The starting design was a 117-residue nanobody (VHH) that lay across the strands and adjoining loops of its target, a GLPGLI family protein from Flavobacterium. All structures and effects on binding described here were computed predictions, and none was measured.

Target sequence: MYFIISILFSIFNLNSQSEEKTYFGRSHNYSAIYSYSVAEIHISSDSTMTRYDYRLPNKREWKNYKNYEAKKEVEIISKKGKYYSLINPVNHLENEMHCVKITDSRLTYYYKAPDGSFIKGFTFKRK

Starting design: QLQLVESGGGLVQAGGSLRLSCTASGSANDMGWFRQGPGKEREFVAYIYRPTGSTYYADSVKGRFTISRDNAKNTLYLQMNSLKSEDTAVYYCAARFQVDLYFIIVWGKGTRVTVSS

Backbone model:
């Protein structure tokens, strides 16, 4: 019984880790000509993070965000404890301002404070 | 020498407004605003994601605060409207700079905002 449950748990985790995961976030921006932002973040095999940012003229357009041009950013991710480092794929420099915590339901940006602690930032939710 | 200098803090009545500025000594990459209230840990306020220019806000300030940036002046702004006593804090600017083959994070010394009821 316990051995079979352990095997099934391992198989489930492998299948879950092989799937692409998409996270979604929206935010207001009251002083810009683009007063609303939508972002999609795609995590592929715990190795790459592809981010699509859409800037919208207003909140009313949020459901139609794919009608707008996206700005695309790709980063290599590398797990370090409970956080993933973000690495530029061209120049291989690590982003020392941000890292991310990725769970099945959430992707959260963290910032490094002067004392070495991490400040919780914006959270994207599983789509 | 890489520096960030915040200004614009002060005493303001609840419901009032303040505009904070943060001037960088050179061209910075990502920039953001953070704050630390009395007896609290430093918390995220607002951020500009440099690669795409998208902006993000903590839930507690959405609709009241606006982050913006003037790249020609190397200056980050935070417009704070409808201020509440809970907004009382030291406000810090942070920026990422590229130095040779690596990035460093620079933090300002902070500017104090006090919101009285």
């Amino acid at each position: 019984m316990y051995f079979i449950i352990s095997i099934l748990f391992s198989i489930f985790n492998l299948n879950s880790q092989s799937e692409e995961k998409t996270y979604f976030g929206r935010s207001h921006n009251y002083s810009a000509i683009y007063s609303y932002s939508v972002a999609e973040i795609h995590i592929s095999s715990d190795s790459t993070m592809t981010r699509y940012d859409y800037r919208l003229p207003n909140k009313r357009e949020w459901k139609n965000y794919k009608n707008y041009e996206a700005k695309k950013e790709v980063e290599i991710i590398s797990k370090k404890g409970k956080y993933y480092s973000l690495i530029n794929p061209v120049n291989h420099l690590e982003n020392e301002m941000h890292c991310v915590k990725i769970t099945d339901s959430r992707l959260t940006y963290y910032y490094k404070a002067p004392d070495g602690s991490f400040i919780k930032g914006f959270t994207f939710k599983r789509k | 020498q890489l520096q960030l200098v915040e200004s614009g803090g002060g005493l303001v009545q609840a419901g009032g407004s303040l505009r904070l500025s943060c001037t960088a000594s050179g061209s910075a990459n990502d920039m953001g605003w953070f704050r630390q209230g009395p007896g609290k840990e430093r918390e995220f306020v607002a951020y500009i994601y440099r690669p795409t220019g998208s902006t993000y806000y903590a839930d507690s300030v959405k609709g009241r605060f606006t982050i913006s940036r003037d790249n020609a002046k190397n200056t980050l702004y935070l417009q704070m409207n409808s201020l509440k006593s809970e907004d009382t804090a030291v406000y810090y600017c942070a920026a990422r700079f590229q130095v040779d083959l690596y990035f460093i994070i620079v933090w300002g010394k902070g500017t104090r905002v006090t919101v009285s009821s």

Residues are numbered sequentially along each chain, without an antibody scheme. The binder's F34, F44 and Y47 gathered around target Y111, and its Y56 lay against target S27, R51, F122 and F124. The binder stretch from Y49 to S54 faced a charged patch including target R51, D53, K71 and E73, while binder R96, F103 and I105 met the target between L93 and M97. Each round made one replacement in the working design, the best variant up to that point.

The first round tested Y49->Q, which, per the model, probably lowered affinity sharply. The tyrosine had rested against target R51 and D53, whereas the glutamine variant could not be placed reliably on the target. A flexible amide may have been a poor substitute for the broad face of a ring.

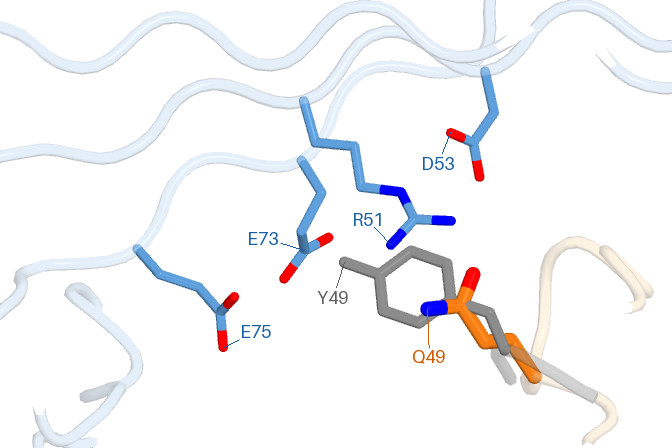
Y49->Q overlaid on the earlier pose, with the old side chain gray, the new one orange, and target R51, D53, E73 and E75 blue. The close-ups each come from a single predicted structure, whose polar contacts are dashed; the discussion ignores those that don't recur across predictions.

With T52->K, the binder was predicted to rank far below the working design. Threonine had hydrogen-bonded to target D53 and touched K71, and no dependable complex emerged with lysine. Although lysine could in principle pair with the aspartate, its length and its charge beside target K71 may have counted against it.

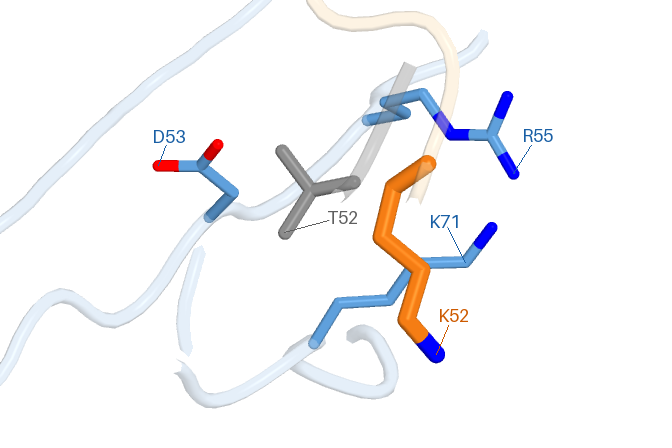
T52->K overlaid on the earlier pose, beside target D53, R55 and K71.

The P51->K variant, modelled with the target, seemed a much weaker binder. Proline had sat against target E73, and its replacement left the binding mode uncertain. The backbone restraint of proline was perhaps worth more than a positive charge near the glutamate.

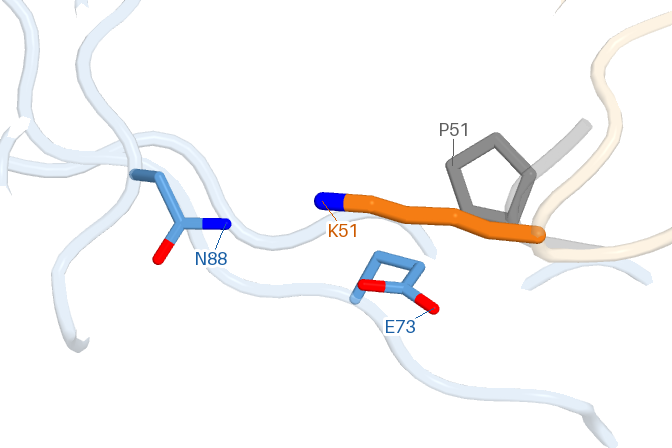
P51->K with target E73 and N88.

According to the model, I105->V probably raised affinity substantially, and it was carried forward. Valine, also branched but one carbon smaller, kept the contacts of isoleucine with target E96 and M97. Elsewhere, binder T52 gained a backbone hydrogen bond to target R55, and binder T55 stopped packing against target N29. The smaller side chain may have let the binder settle differently, though the local contacts did not explain so large a gain.

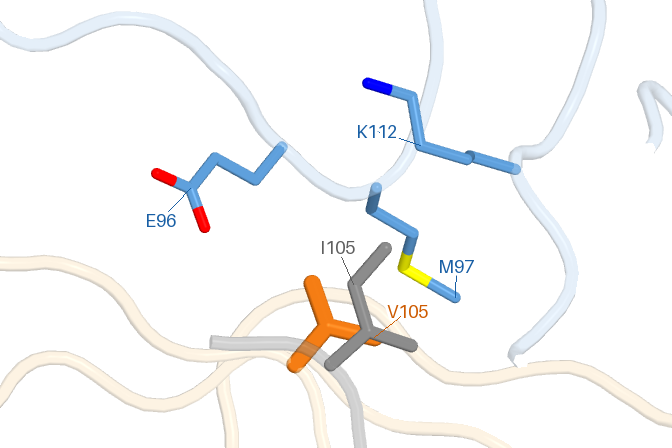
I105->V with target E96, M97 and K112.

Carrying N29->Y, the binder ranked above the working design in the prediction, and the replacement was kept. Asparagine had made no consistent contact, and tyrosine only grazed target E73. However, binder Y49 now packed against E73 and hydrogen-bonded to it, and the backbone of binder L101 bonded to target N91. Binder Y47, R96 and F103 lost their contacts with target M97, N95 and L93, respectively. The benefit therefore appeared largely indirect.

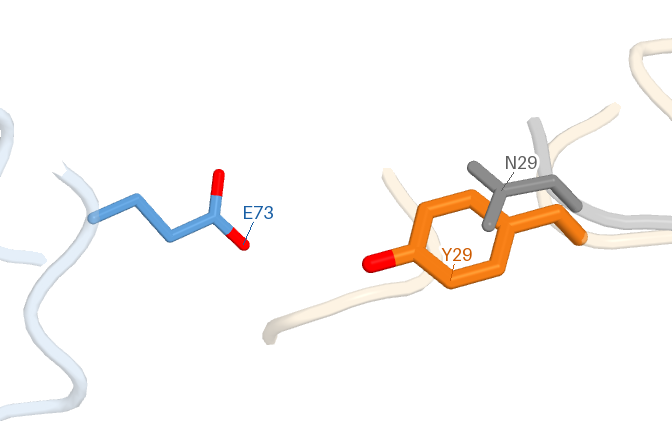
Binder N29->Y beside target E73.

Modelled in complex, the R96->L variant appeared to bind far more weakly. Arginine had lain against target M97, but with leucine the model found no convincing arrangement. Since leucine ordinarily suits a methionine neighbour, hydrophobic contact alone was apparently insufficient here.

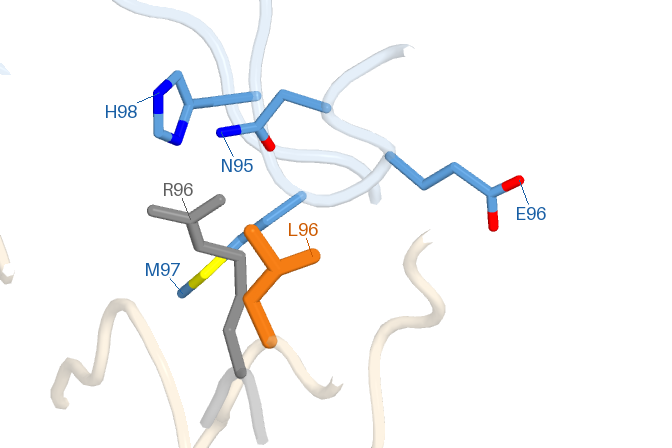
R96->L with target N95, E96, M97 and H98.

The model indicated that Y56->V probably reduced affinity severely. Tyrosine had contacted target S27, F122 and F124 while both touching and hydrogen-bonding to R51. The valine variant had no reliable placement, plausibly because a short aliphatic group could neither span this partly aromatic surface nor supply the hydrogen bond.

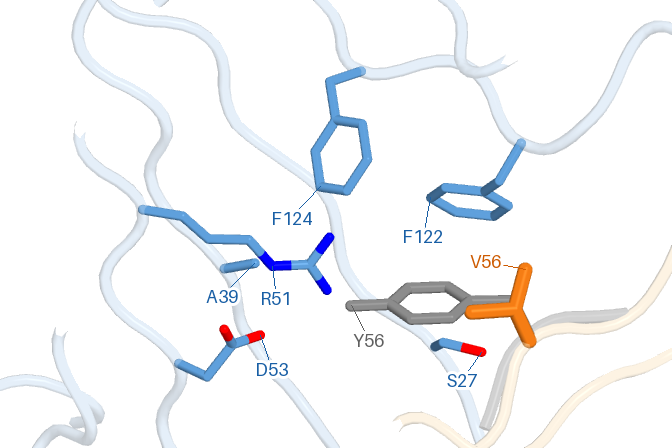
Y56->V overlaid on the earlier pose, with target S27, R51, F122 and F124 among the residues drawn.

With R96->H, predicted binding fell far below that of the working design. The complex in which arginine had met target M97 was no longer recovered with confidence. Histidine is polar but shorter and mostly neutral, suggesting that reach, positive charge or both mattered.

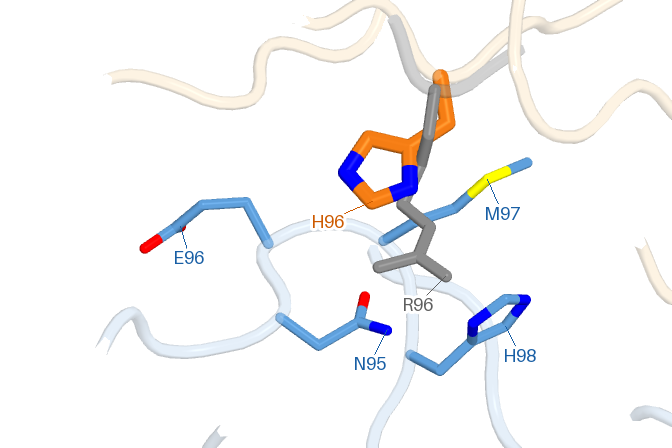
R96->H beside target N95, E96, M97 and H98.

The modelled Y102->S variant was seemingly a stronger binder and became the working design. Tyrosine had leaned on target L93, whereas serine only brushed N91 and L93. Binder T55 formed a backbone-to-backbone hydrogen bond with target H28, binder S54 took over from T55 in making a backbone bond to target N29, and binder R96 reached target H98. Packing of binder Y49 on target E73 was lost, as was the backbone bond from binder T52 to target R55. Removing a bulky ring may have allowed better backbone pairing elsewhere.

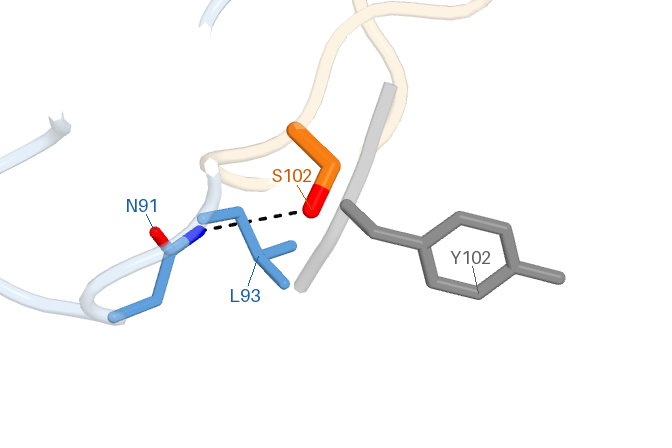
Y102->S with target N91 and L93.

Per the model, Y49->I probably lowered affinity. Isoleucine preserved the contact with target R51, but binder Y56 lost its hydrogen bond to that residue. The newly formed backbone bonds of binder S54 and T55 also gave way to others, involving target N29, R51 and R55. A nonpolar side chain thus seemed able to fill the site without fully reproducing the fit of the ring.

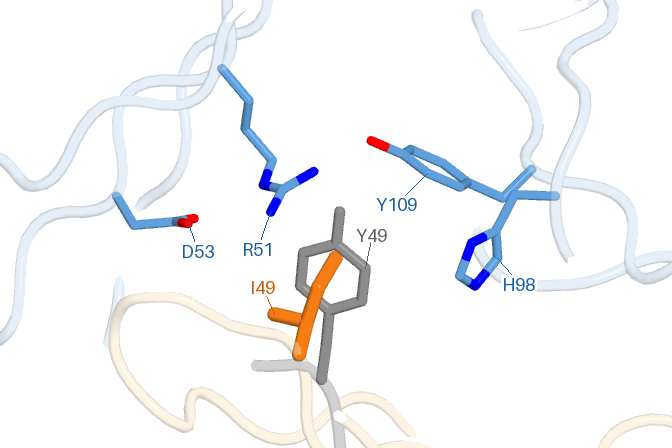
Y49->I among target R51, D53, H98 and Y109.

With R96->T, the binder likely ranked far below the working design in computed affinity. Threonine still touched target M97 but, unlike arginine, missed H98. The backbone bonds from binder S54 and T55 to target N29 and H28 also disappeared. New contacts, including binder F34 against target M97, apparently did not make up for the shorter reach.

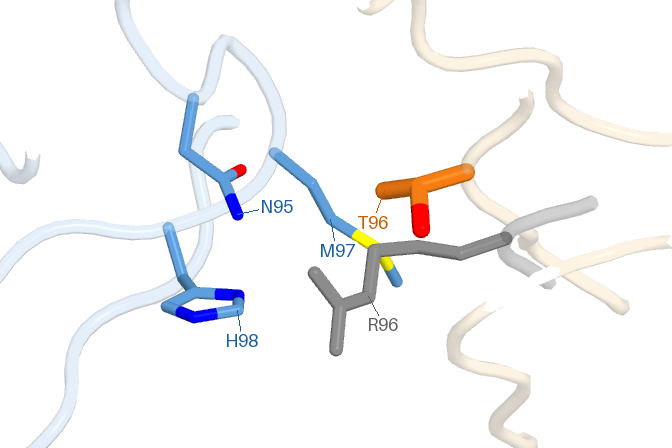
R96->T with target N95, M97 and H98.

The Y49->R variant, modelled against the target, looked a far weaker binder. Where tyrosine had packed against target R51, arginine yielded no trustworthy complex. Repulsion between like charges was a possible cause, despite the nearby target D53. Together with glutamine and isoleucine, this result pointed to a preference for an uncharged ring.

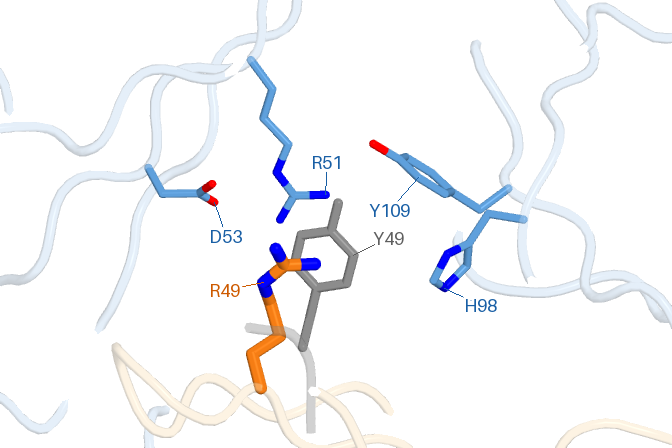
Y49->R overlaid on the earlier pose, among target R51, D53, H98 and Y109.

By the model's estimate, R96->D probably caused a large loss of affinity. Arginine had spanned target M97 and H98, and the aspartate variant could not be positioned with confidence. Aspartate shortened the side chain and reversed its charge near target E96, so the two effects could not be separated.

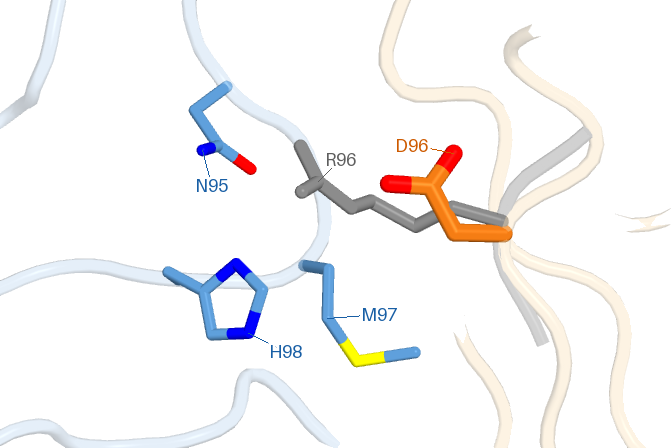
R96->D overlaid on the earlier pose, beside target N95, M97 and H98.

With Y29->R, the binder was expected to rank far beneath the working design. The faint contact of tyrosine with target E73 vanished, and arginine found no lasting partner despite its complementary charge. Binder R96 also lost target H98, although binder Y47 and Y49 regained target M97 and D53, respectively. These modest shifts did not readily account for the size of the decline.

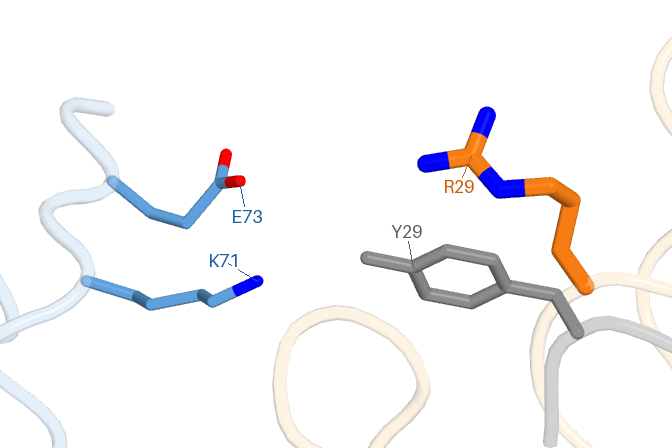
Y29->R with target K71 and E73.

Modelled again, now in the presence of binder S102, the R96->L variant still seemed a much weaker binder. Arginine had been touching both M97 and H98 of the target, and leucine once more left the placement unresolved. The preference for arginine thus held in both backgrounds.

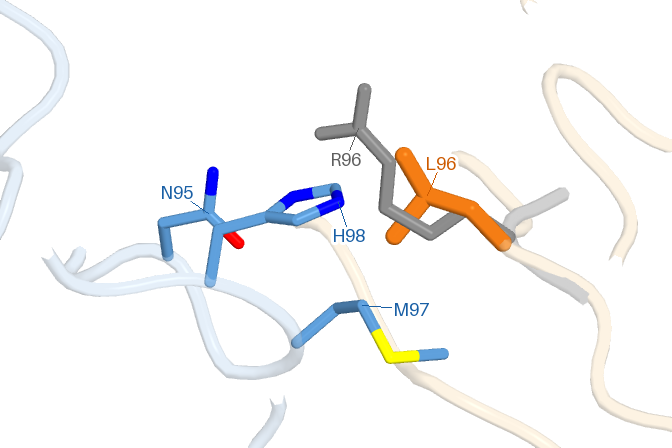
R96->L overlaid on the earlier pose, with target N95, M97 and H98.

In the model, Y56->L probably diminished affinity greatly. Leucine retained contact with target F122 but lost S27, F124 and the hydrogen bond to R51. As with valine, an aliphatic side chain seemed unable to replace the combination of a flat ring and a hydroxyl group.

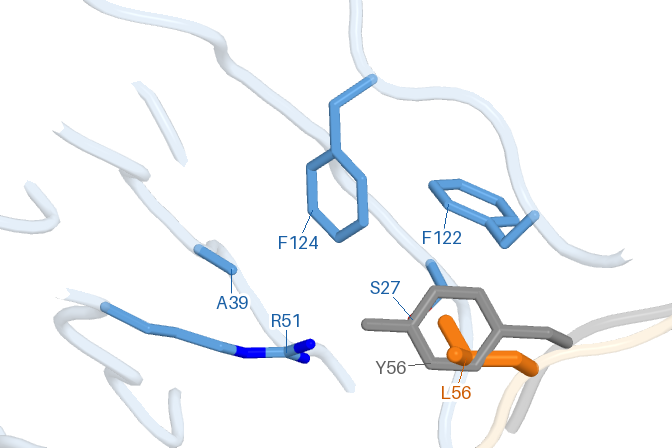
Y56->L among target S27, A39, R51, F122 and F124.

With Y56->R, the prediction placed the binder far behind the working design. No credible arrangement succeeded the one in which tyrosine had met target S27, R51, F122 and F124. Arginine offered length and hydrogen-bond donors, but would presumably have brought a positive charge beside R51 and against the phenylalanines.

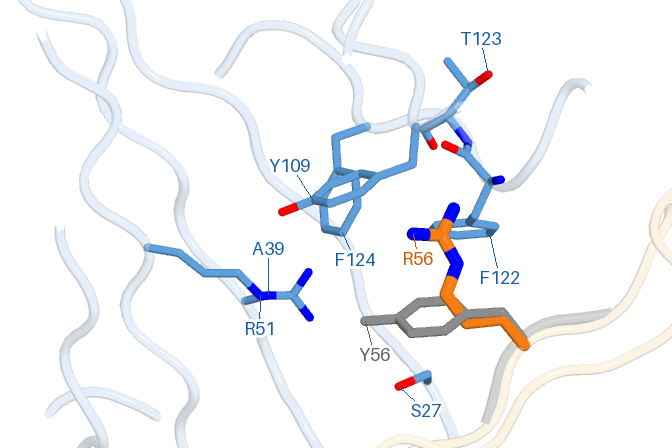
Y56->R overlaid on the earlier pose, with target residues including S27, R51, Y109, F122 and F124.

The D30->S variant, modelled in complex, appeared to bind much less strongly. Aspartate had only skimmed target H98, and serine made no persistent contact. Binder R96 lost H98 as well, and the backbone bonds from binder S54 and T55 to target N29 and H28 were lost, although contacts such as binder W107 with target I119 appeared. The aspartate may have helped to orient binder R96 through their opposite charges, but the interface contacts could not establish this.

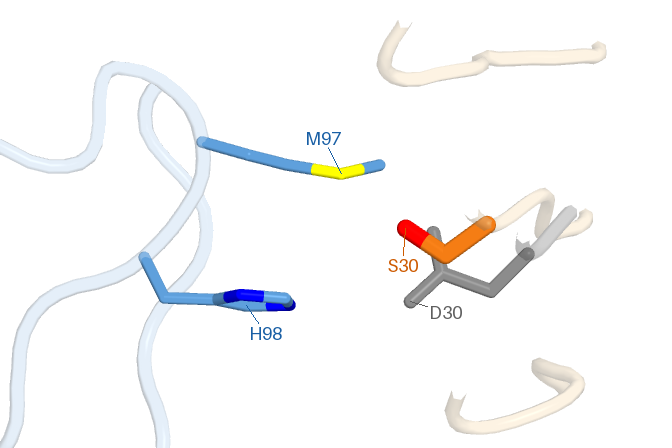
D30->S beside target M97 and H98.

The best design of the series combined I105->V, N29->Y and Y102->S. It ranked far above the starting design in predicted binding, and its interface was modelled with confidence.

Final design: QLQLVESGGGLVQAGGSLRLSCTASGSAYDMGWFRQGPGKEREFVAYIYRPTGSTYYADSVKGRFTISRDNAKNTLYLQMNSLKSEDTAVYYCAARFQVDLSFIVVWGKGTRVTVSS

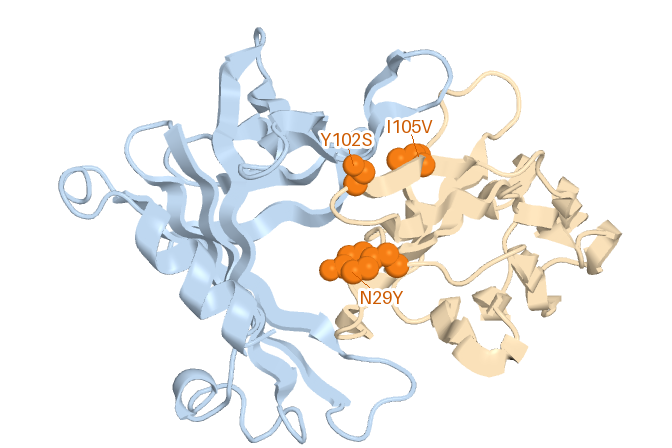
The whole final complex, with the target pale blue, the binder pale orange, and the side chains that differ from the start as orange spheres.

Overall, the predictions favored a binder with tyrosine at position 56, covering target S27, F122 and F124 and hydrogen-bonding to R51, another tyrosine at 49 against target R51, and a long, positive arginine at 96 across target M97 and H98. The binder's F34, F44 and Y47 around target Y111, and its W107 against target M97, A113 and P114, also formed part of the interface but were never varied. Backbone bonds from binder S54 and T55 to target N29 and H28 accompanied the best ranking. Around these contacts, the model preferred the smaller valine at binder position 105 and serine at 102, together with Y29, D30, P51 and T52. It disfavored replacing the rings at 49 and 56, shortening the side chain at 96, and introducing positive residues at 29, 49, 51, 52 or 56, even where an acidic target residue lay nearby. It also argued against treating lightly engaged positions as free to vary, since replacing binder Y29 or D30 brought large predicted losses.